The binder covers a surface formed mainly by two stretches of its target, a Pseudomonas gamma-butyrobetaine hydroxylase-like N-terminal domain-containing protein. One stretch, near the start of the chain, offers a strand that pairs with the binder's third strand. The other is a largely nonpolar strand leading into a loop.

Target sequence: MDAPSAVRNLRGQGELAVQWGETLQVVSHARLRGACPCSQCRAAALRGGIALVREGVRVERIALQGYGVQLVFSDGHDRGIYPWSYLRSLG

Starting minibinder, 79 residues: GKTINVVVMPIPGSPKGKMWFLTIMYEDKDGEEFFPIRKISLKEGKEAIAFVLALKASGIDVRVRYDKKNRAHWFTITN

Predicted complex (target, then binder):
């Protein structure tokens, strides 16, 4: 999966805007947090736990990883690396 | 002054490391972070690194960090 041409962190709106060629994707920070693909979050989901994600959670920092992005959240969660194809799949 | 972060790194898996990413992370006119990401050649990547280091040598406040994991040069430029 090719990288997007741009990422915009809309902190005030709690959204991430990602430009894929001519397609603009907008995904809420809460949805990104709830869909975190790290091993801890995946394990919790497999155990059938309901992920409690605060609506006020925000992406505080974005670290580019070449194959995707690491997102650091206001609740202290920083283990999630979102490969480009996964990020795009969120909608 | 506002800060601008410039990241220059090879694209993972690129043949012979010949393709690189250049991104500039800055606050736009609405105060939100904006991260354009461009594919550039290895030559262009080295030229970008040299240019920013020349700015540092000229007296511009540039902090340099190297991310070994991604082989990425991170420049934080304050103006």
């Amino acid at each position: 999966m090719d990288a997007p041409s741009a990422v915009r962190n809309l902190r005030g709106q709690g959204e991430l805007a990602v430009q894929w060629g001519e397609t603009l994707q907008v995904v809420s920070h809460a949805r990104l947090r709830g869909a975190c693909p790290c091993s801890q979050c995946r394990a919790a989901a497999l155990r059938g736990g309901i992920a409690l994600v605060r609506e006020g959670v925000r992406v505080e920092r974005i670290a580019l990883q070449g194959y995707g992005v690491q997102l650091v959240f206001s609740d202290g969660h920083d283990r999630g690396i979102y490969p480009w194809s996964y990020l795009r799949s969120l909608g | 002054g506002k800060t601008i972060n410039v990241v220059v790194m090879p694209i993972p898996g690129s043949p012979k490391g010949k393709m690189w990413f250049l991104t500039i992370m800055y606050e736009d006119k609405d105060g939100e972070e904006f991260f354009p990401i461009r594919k550039i050649s290895l030559k262009e990547g080295k030229e970008a690194i040299a240019f920013v280091l020349a700015l540092k040598a000229s007296g511009i406040d540039v902090r340099v960090r190297y991310d070994k994991k991604n082989r990425a040069h991170w420049f934080t430029i304050t103006n």

All structures and changes in binding described here come from computation, and none has been measured experimentally. Each variant is built on and compared with the working design, the best so far. Mutations always refer to the binder.

## Variant 1: M9H

Met9, in the binder's first strand, rests against target Gly66. With histidine here the modelled interaction gets weaker, and the starting design is kept. The variant cannot be placed reliably on the target, so it is only an inference that a polar ring suits this spot less well than flexible methionine.

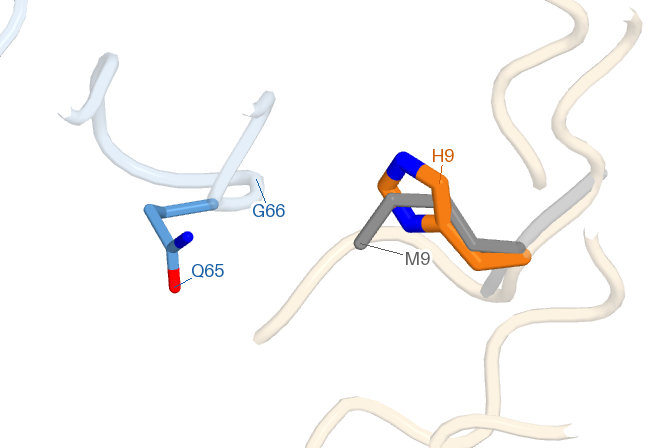
M9H laid onto the earlier design's pose, with the old side chain gray, the new one orange, and target Gln65 and Gly66 blue. Here and below, any dashes link polar atoms that lie close in one sampled model; only those that persist from model to model count as bonds in the text.

## Variant 2: F21Y+D28V

In the second strand, Phe21 touches target Ala3 and Gly66, while Asp28 forms a salt bridge with target Arg8. Predicted affinity rises, and this becomes the working design. Tyr21 hydrogen-bonds to the backbone of target Ala3 and lies against that residue and Leu64. Val28 makes no lasting contact, but binder Glu32 takes over the bridge to Arg8. The new hydroxyl may help, although the two mutations cannot be judged separately.

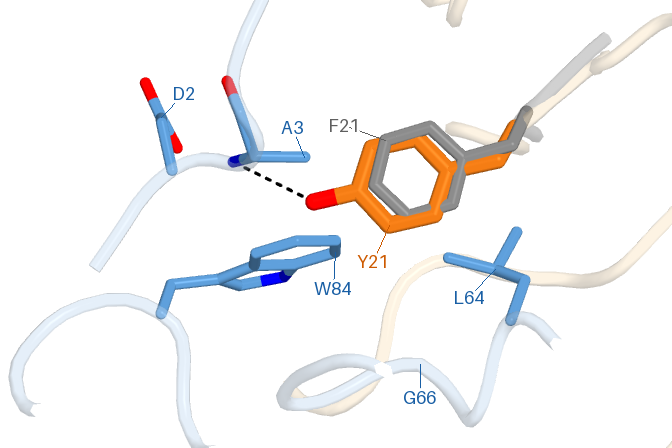
F21Y among target Asp2, Ala3, Leu64, Gly66 and Trp84.

## Variant 3: T23Y

Thr23, also in the second strand, contacts target Leu64. Tyrosine ranks about the same and is not adopted. It still meets Leu64, but binder Met9 and Tyr21 no longer do, suggesting that the larger ring merely replaces its neighbours' packing.

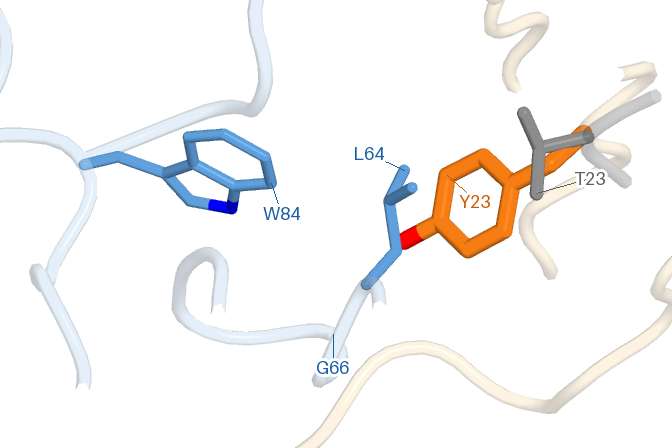
T23Y with target Leu64, Gly66 and Trp84.

## Variant 4: P12F

Pro12 sits in a binder loop against target Gly66. The mutation is disfavored by the calculation, so proline stays. Phe12 reaches target Gly66 and Tyr67, while binder Met9 loses Gly66. The added aromatic contact may not repay the cost of fitting a bulky ring into this loop.

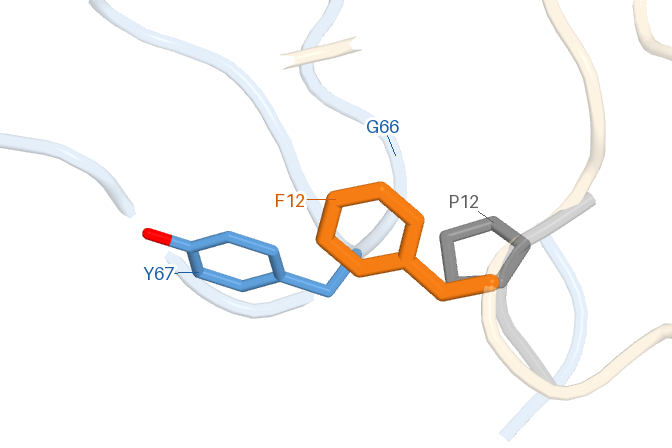
P12F beside target Gly66 and Tyr67.

## Variant 5: F35Y+I37M

Both positions lie in the pairing third strand. Phe35 shares a backbone hydrogen bond with target Val7 and nestles against Val7 and Ile62; Ile37 bonds likewise to target Ser5 and touches Pro4. Predicted affinity falls steeply, and the pair is dropped. No dependable complex emerges. A hydroxyl in a nonpolar site or the loss of a strand-favoring branched residue could each be responsible.

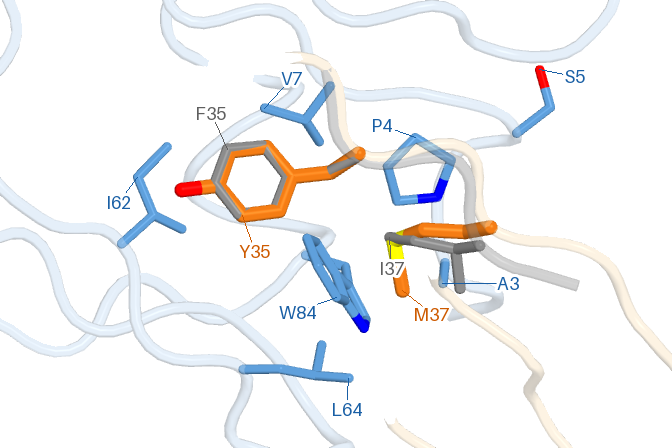
F35Y+I37M with target residues including Pro4, Ser5, Val7 and Ile62.

## Variant 6: I37N

Here Ile37, the partner of target Pro4 and Ser5, changes alone. The variant ranks far worse and is set aside. Its position on the target is uncertain, but asparagine is polar and a poor strand former, so it plausibly undermines both packing and backbone pairing.

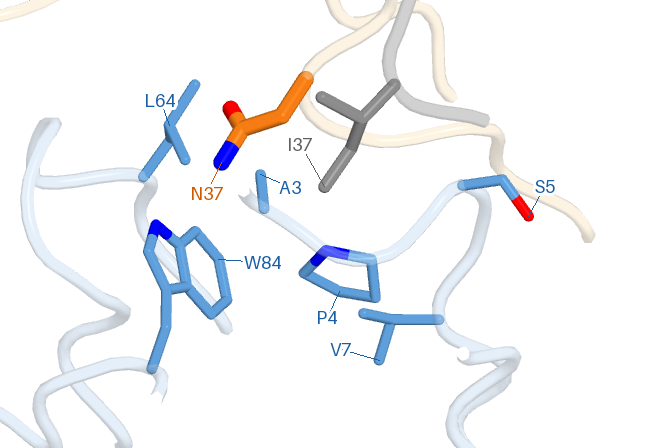
I37N overlaid on the earlier design's pose, near target Ala3, Pro4, Ser5 and Val7.

## Variant 7: F35W

This mutation enlarges the ring of Phe35, which faces target Val7 and Ile62. Predicted affinity is essentially unchanged, and the working design stands. Trp35 preserves those contacts and the backbone bond, while binder Tyr21 loses target Leu64. Extra bulk appears tolerated but unrewarded.

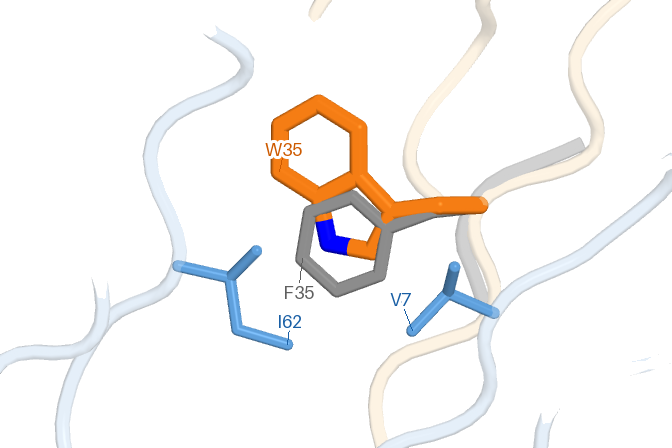
F35W against target Val7 and Ile62.

## Variant 8: P12I

Isoleucine replaces Pro12, the loop residue next to target Gly66. The calculation finds little difference, and proline is retained. Ile12 only grazes target Tyr67; binder Met9 loses target Gly66, and binder Tyr21 loses target Leu64. Because Met9 gave up the same contact in P12F, that loss alone is unlikely to explain the earlier decline.

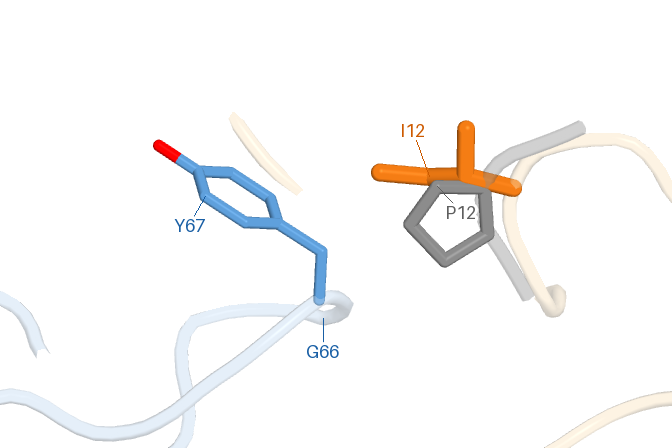
P12I beside target Gly66 and Tyr67.

## Variant 9: W74R

Trp74, in the fifth strand, leans on target Ala63. With arginine the modelled interaction gets much stronger, and the mutation is carried forward. Arg74 hydrogen-bonds to the backbone of target Leu64, and binder Ile37 gains contact with target Ala3. A long hydrogen-bond donor probably suits this accessible backbone better than a broad ring does.

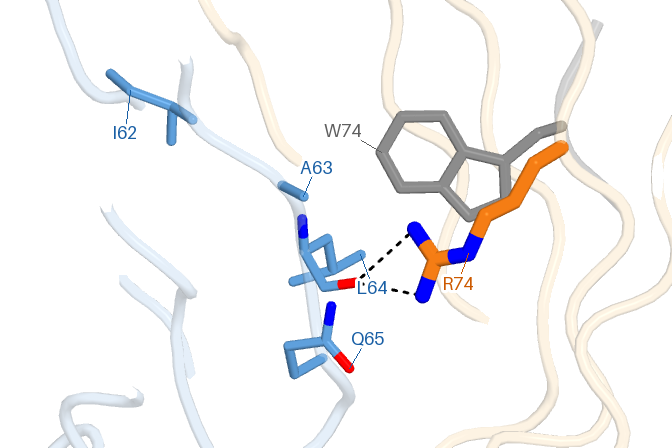
W74R along target Ile62, Ala63, Leu64 and Gln65.

## Variant 10: M9H+Y21Q

Met9 and Tyr21 now both cover target Leu64 and Gly66, with Tyr21 also reaching target Ala3. The double mutation is computed to be strongly unfavorable and is discarded. His9 and Gln21 scarcely meet the target. Hydrogen bonds from binder Asn70 to target Gln65 and from binder Arg74 to target Leu64 disappear, as does the contact of binder Ile37 with Ala3. Reduced nonpolar packing seems to loosen the whole patch. M9H was unfavorable alone, but the share due to Y21Q is unknown.

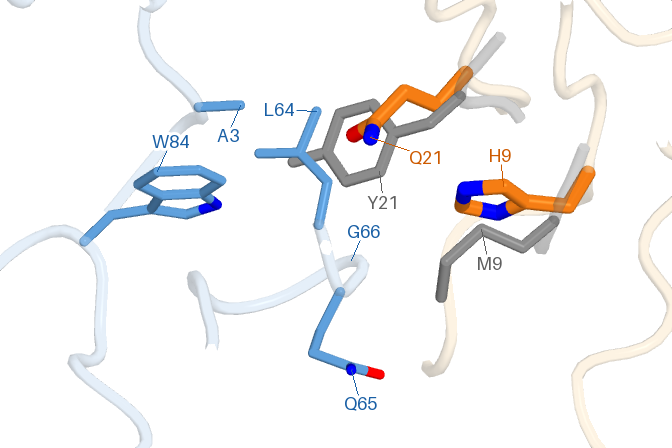
M9H+Y21Q with target Ala3, Leu64, Gln65, Gly66 and Trp84.

## Variant 11: F35M

In the working design, Phe35 contacts target Val7, Ile62 and Leu64. Methionine is favored by the calculation and is adopted. Met35 keeps the backbone bond and the packing with Val7 and Ile62, though not Leu64, and binder Ile37 loses target Ala3. These contacts do not explain the gain; a flexible nonpolar chain may simply fit more easily.

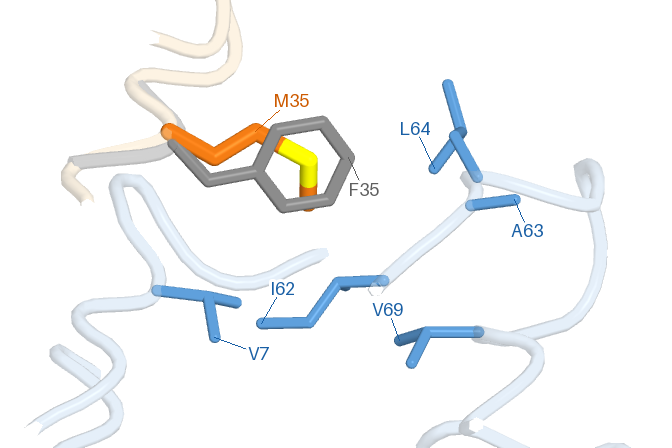
F35M among target Val7, Ile62, Ala63, Leu64 and Val69.

## Variant 12: F34Y+R74W

Phe34, in the third strand, lies over target Ala6 and Arg8, while Arg74 bonds to the backbone of target Leu64. The variant ranks worse, and neither mutation is kept. Tyr34 has the same partners as before, whereas Trp74 trades the hydrogen bond for contact with target Ala63. Binder Ile37 regains target Ala3. Given variant 9, losing arginine is the likelier cause.

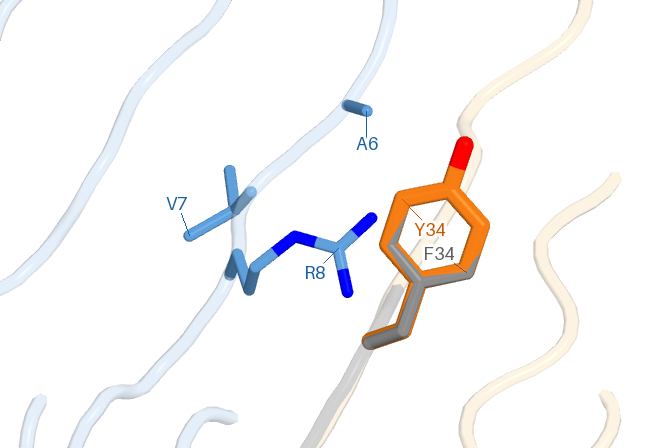
F34Y over target Ala6, Val7 and Arg8.

## Variant 13: P36M

Pro36, within the third strand, only brushes target Ser5 and Ala6. The modelled interaction holds roughly steady, and proline remains. Met36 just skims Ser5, and binder Met35 loses its packing with target Val7. The side chain at position 36 seems to contribute little directly.

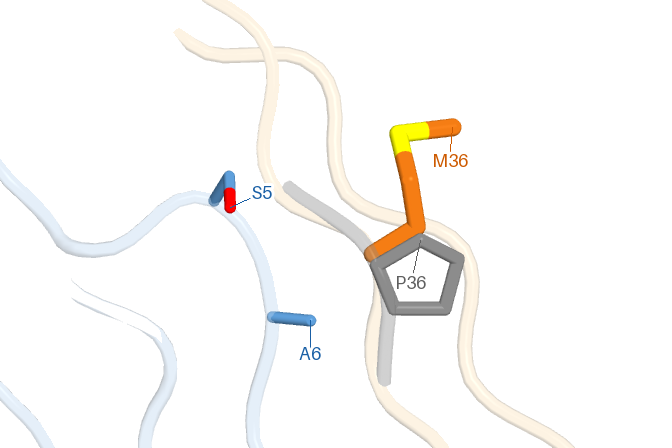
P36M near target Ser5 and Ala6.

## Variant 14: M9F+T23W

Met9 and Thr23 both touch target Leu64, and Met9 also meets target Gly66. Predicted affinity falls, leaving the working design as it is. Phe9 keeps only Gly66, while Trp23 spans target Leu64 and Trp84. Binder Val7 picks up Leu64, binder Tyr21 loses it but regains its hydrogen bond to target Ala3, and binder Pro12 leaves target Tyr67. These mixed shifts give no clear cause, though two large rings may crowd the patch.

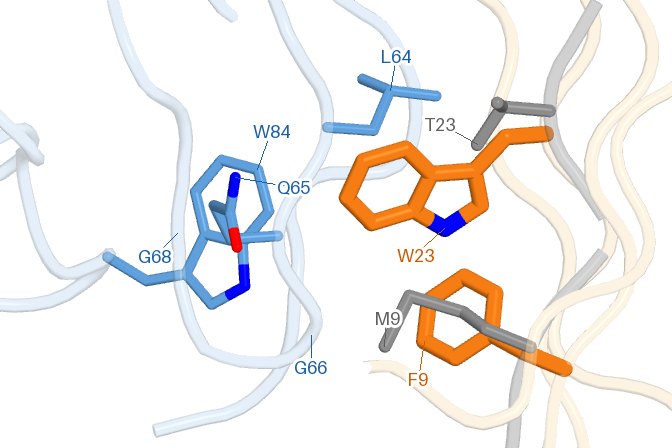
M9F+T23W with target residues including Leu64, Gly66 and Trp84.

## Variant 15: D67G

Asp67, in the fourth strand, has only marginal contact with target Gln65. With glycine the modelled interaction gets far weaker, so aspartate is retained. No trustworthy binding arrangement is predicted. So slight a contact hardly explains this, and glycine may instead destabilize the binder's sheet.

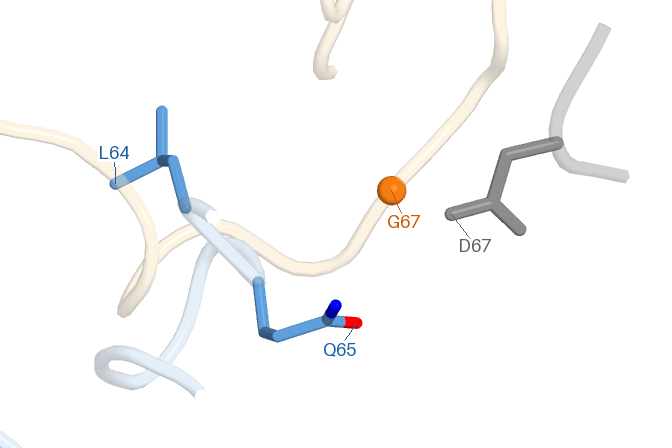
D67G superimposed on the earlier design's pose, with target Leu64 and Gln65.

## Variant 16: R65E

Arg65, also in the binder's fourth strand, has no persistent target contact. Reversing its charge is computed to be about neutral, and the mutation is not taken up. Glu65 likewise stays clear of the target, which probably accounts for the indifference, although binder Met9 gains contact with target Gln65.

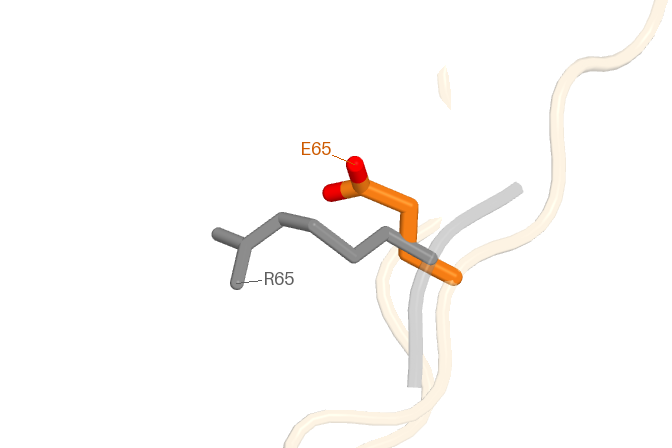
R65E, with no target residue near enough to be drawn.

## The resulting design

The best design overall is variant 11, which carries F21Y+D28V+F35M+W74R. It ranks far better than the start, and its interface is predicted with confidence.

Final sequence: GKTINVVVMPIPGSPKGKMWYLTIMYEVKDGEEFMPIRKISLKEGKEAIAFVLALKASGIDVRVRYDKKNRAHRFTITN

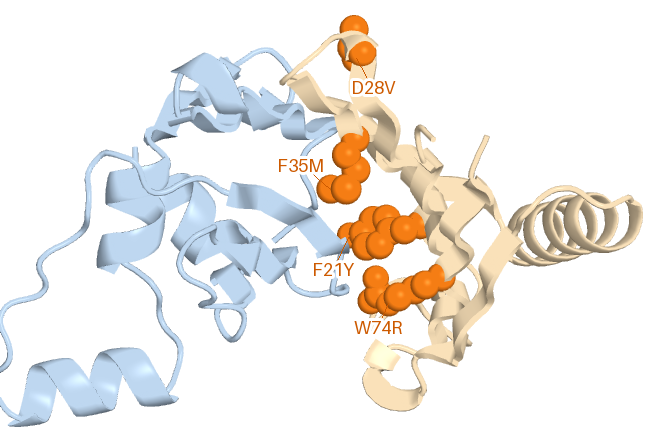
The whole final complex, with the target pale blue, the binder pale orange and side chains that differ from the start as orange spheres.

The predictions favor a binder whose third strand pairs with the target, through backbone bonds from binder Gly31 (in the preceding loop), Glu33, Met35 and Ile37 to target Arg11, Asn9, Val7 and Ser5, respectively. Nonpolar side chains are preferred at positions 35 and 37: methionine does best of those tried at the first, and isoleucine at the second. Around them, binder Phe34 covers target Ala6 and Arg8, while binder Glu32, Glu33 and Lys39 form salt bridges with target Arg8, Arg11 and Asp2.

Near target Leu64 and Gly66, the calculation favors the packing supplied by binder Met9, Pro12, Tyr21 and Thr23, with binder Asn70 bonding to target Gln65 and, especially, an arginine at position 74 reaching the Leu64 backbone. Larger aromatic rings in this patch bring no predicted gain. The changes to avoid, on these predictions, are histidine at binder position 9, phenylalanine at 12, asparagine at 37, tryptophan at 74 and glycine at 67, a strand position that appears to matter despite hardly meeting the target.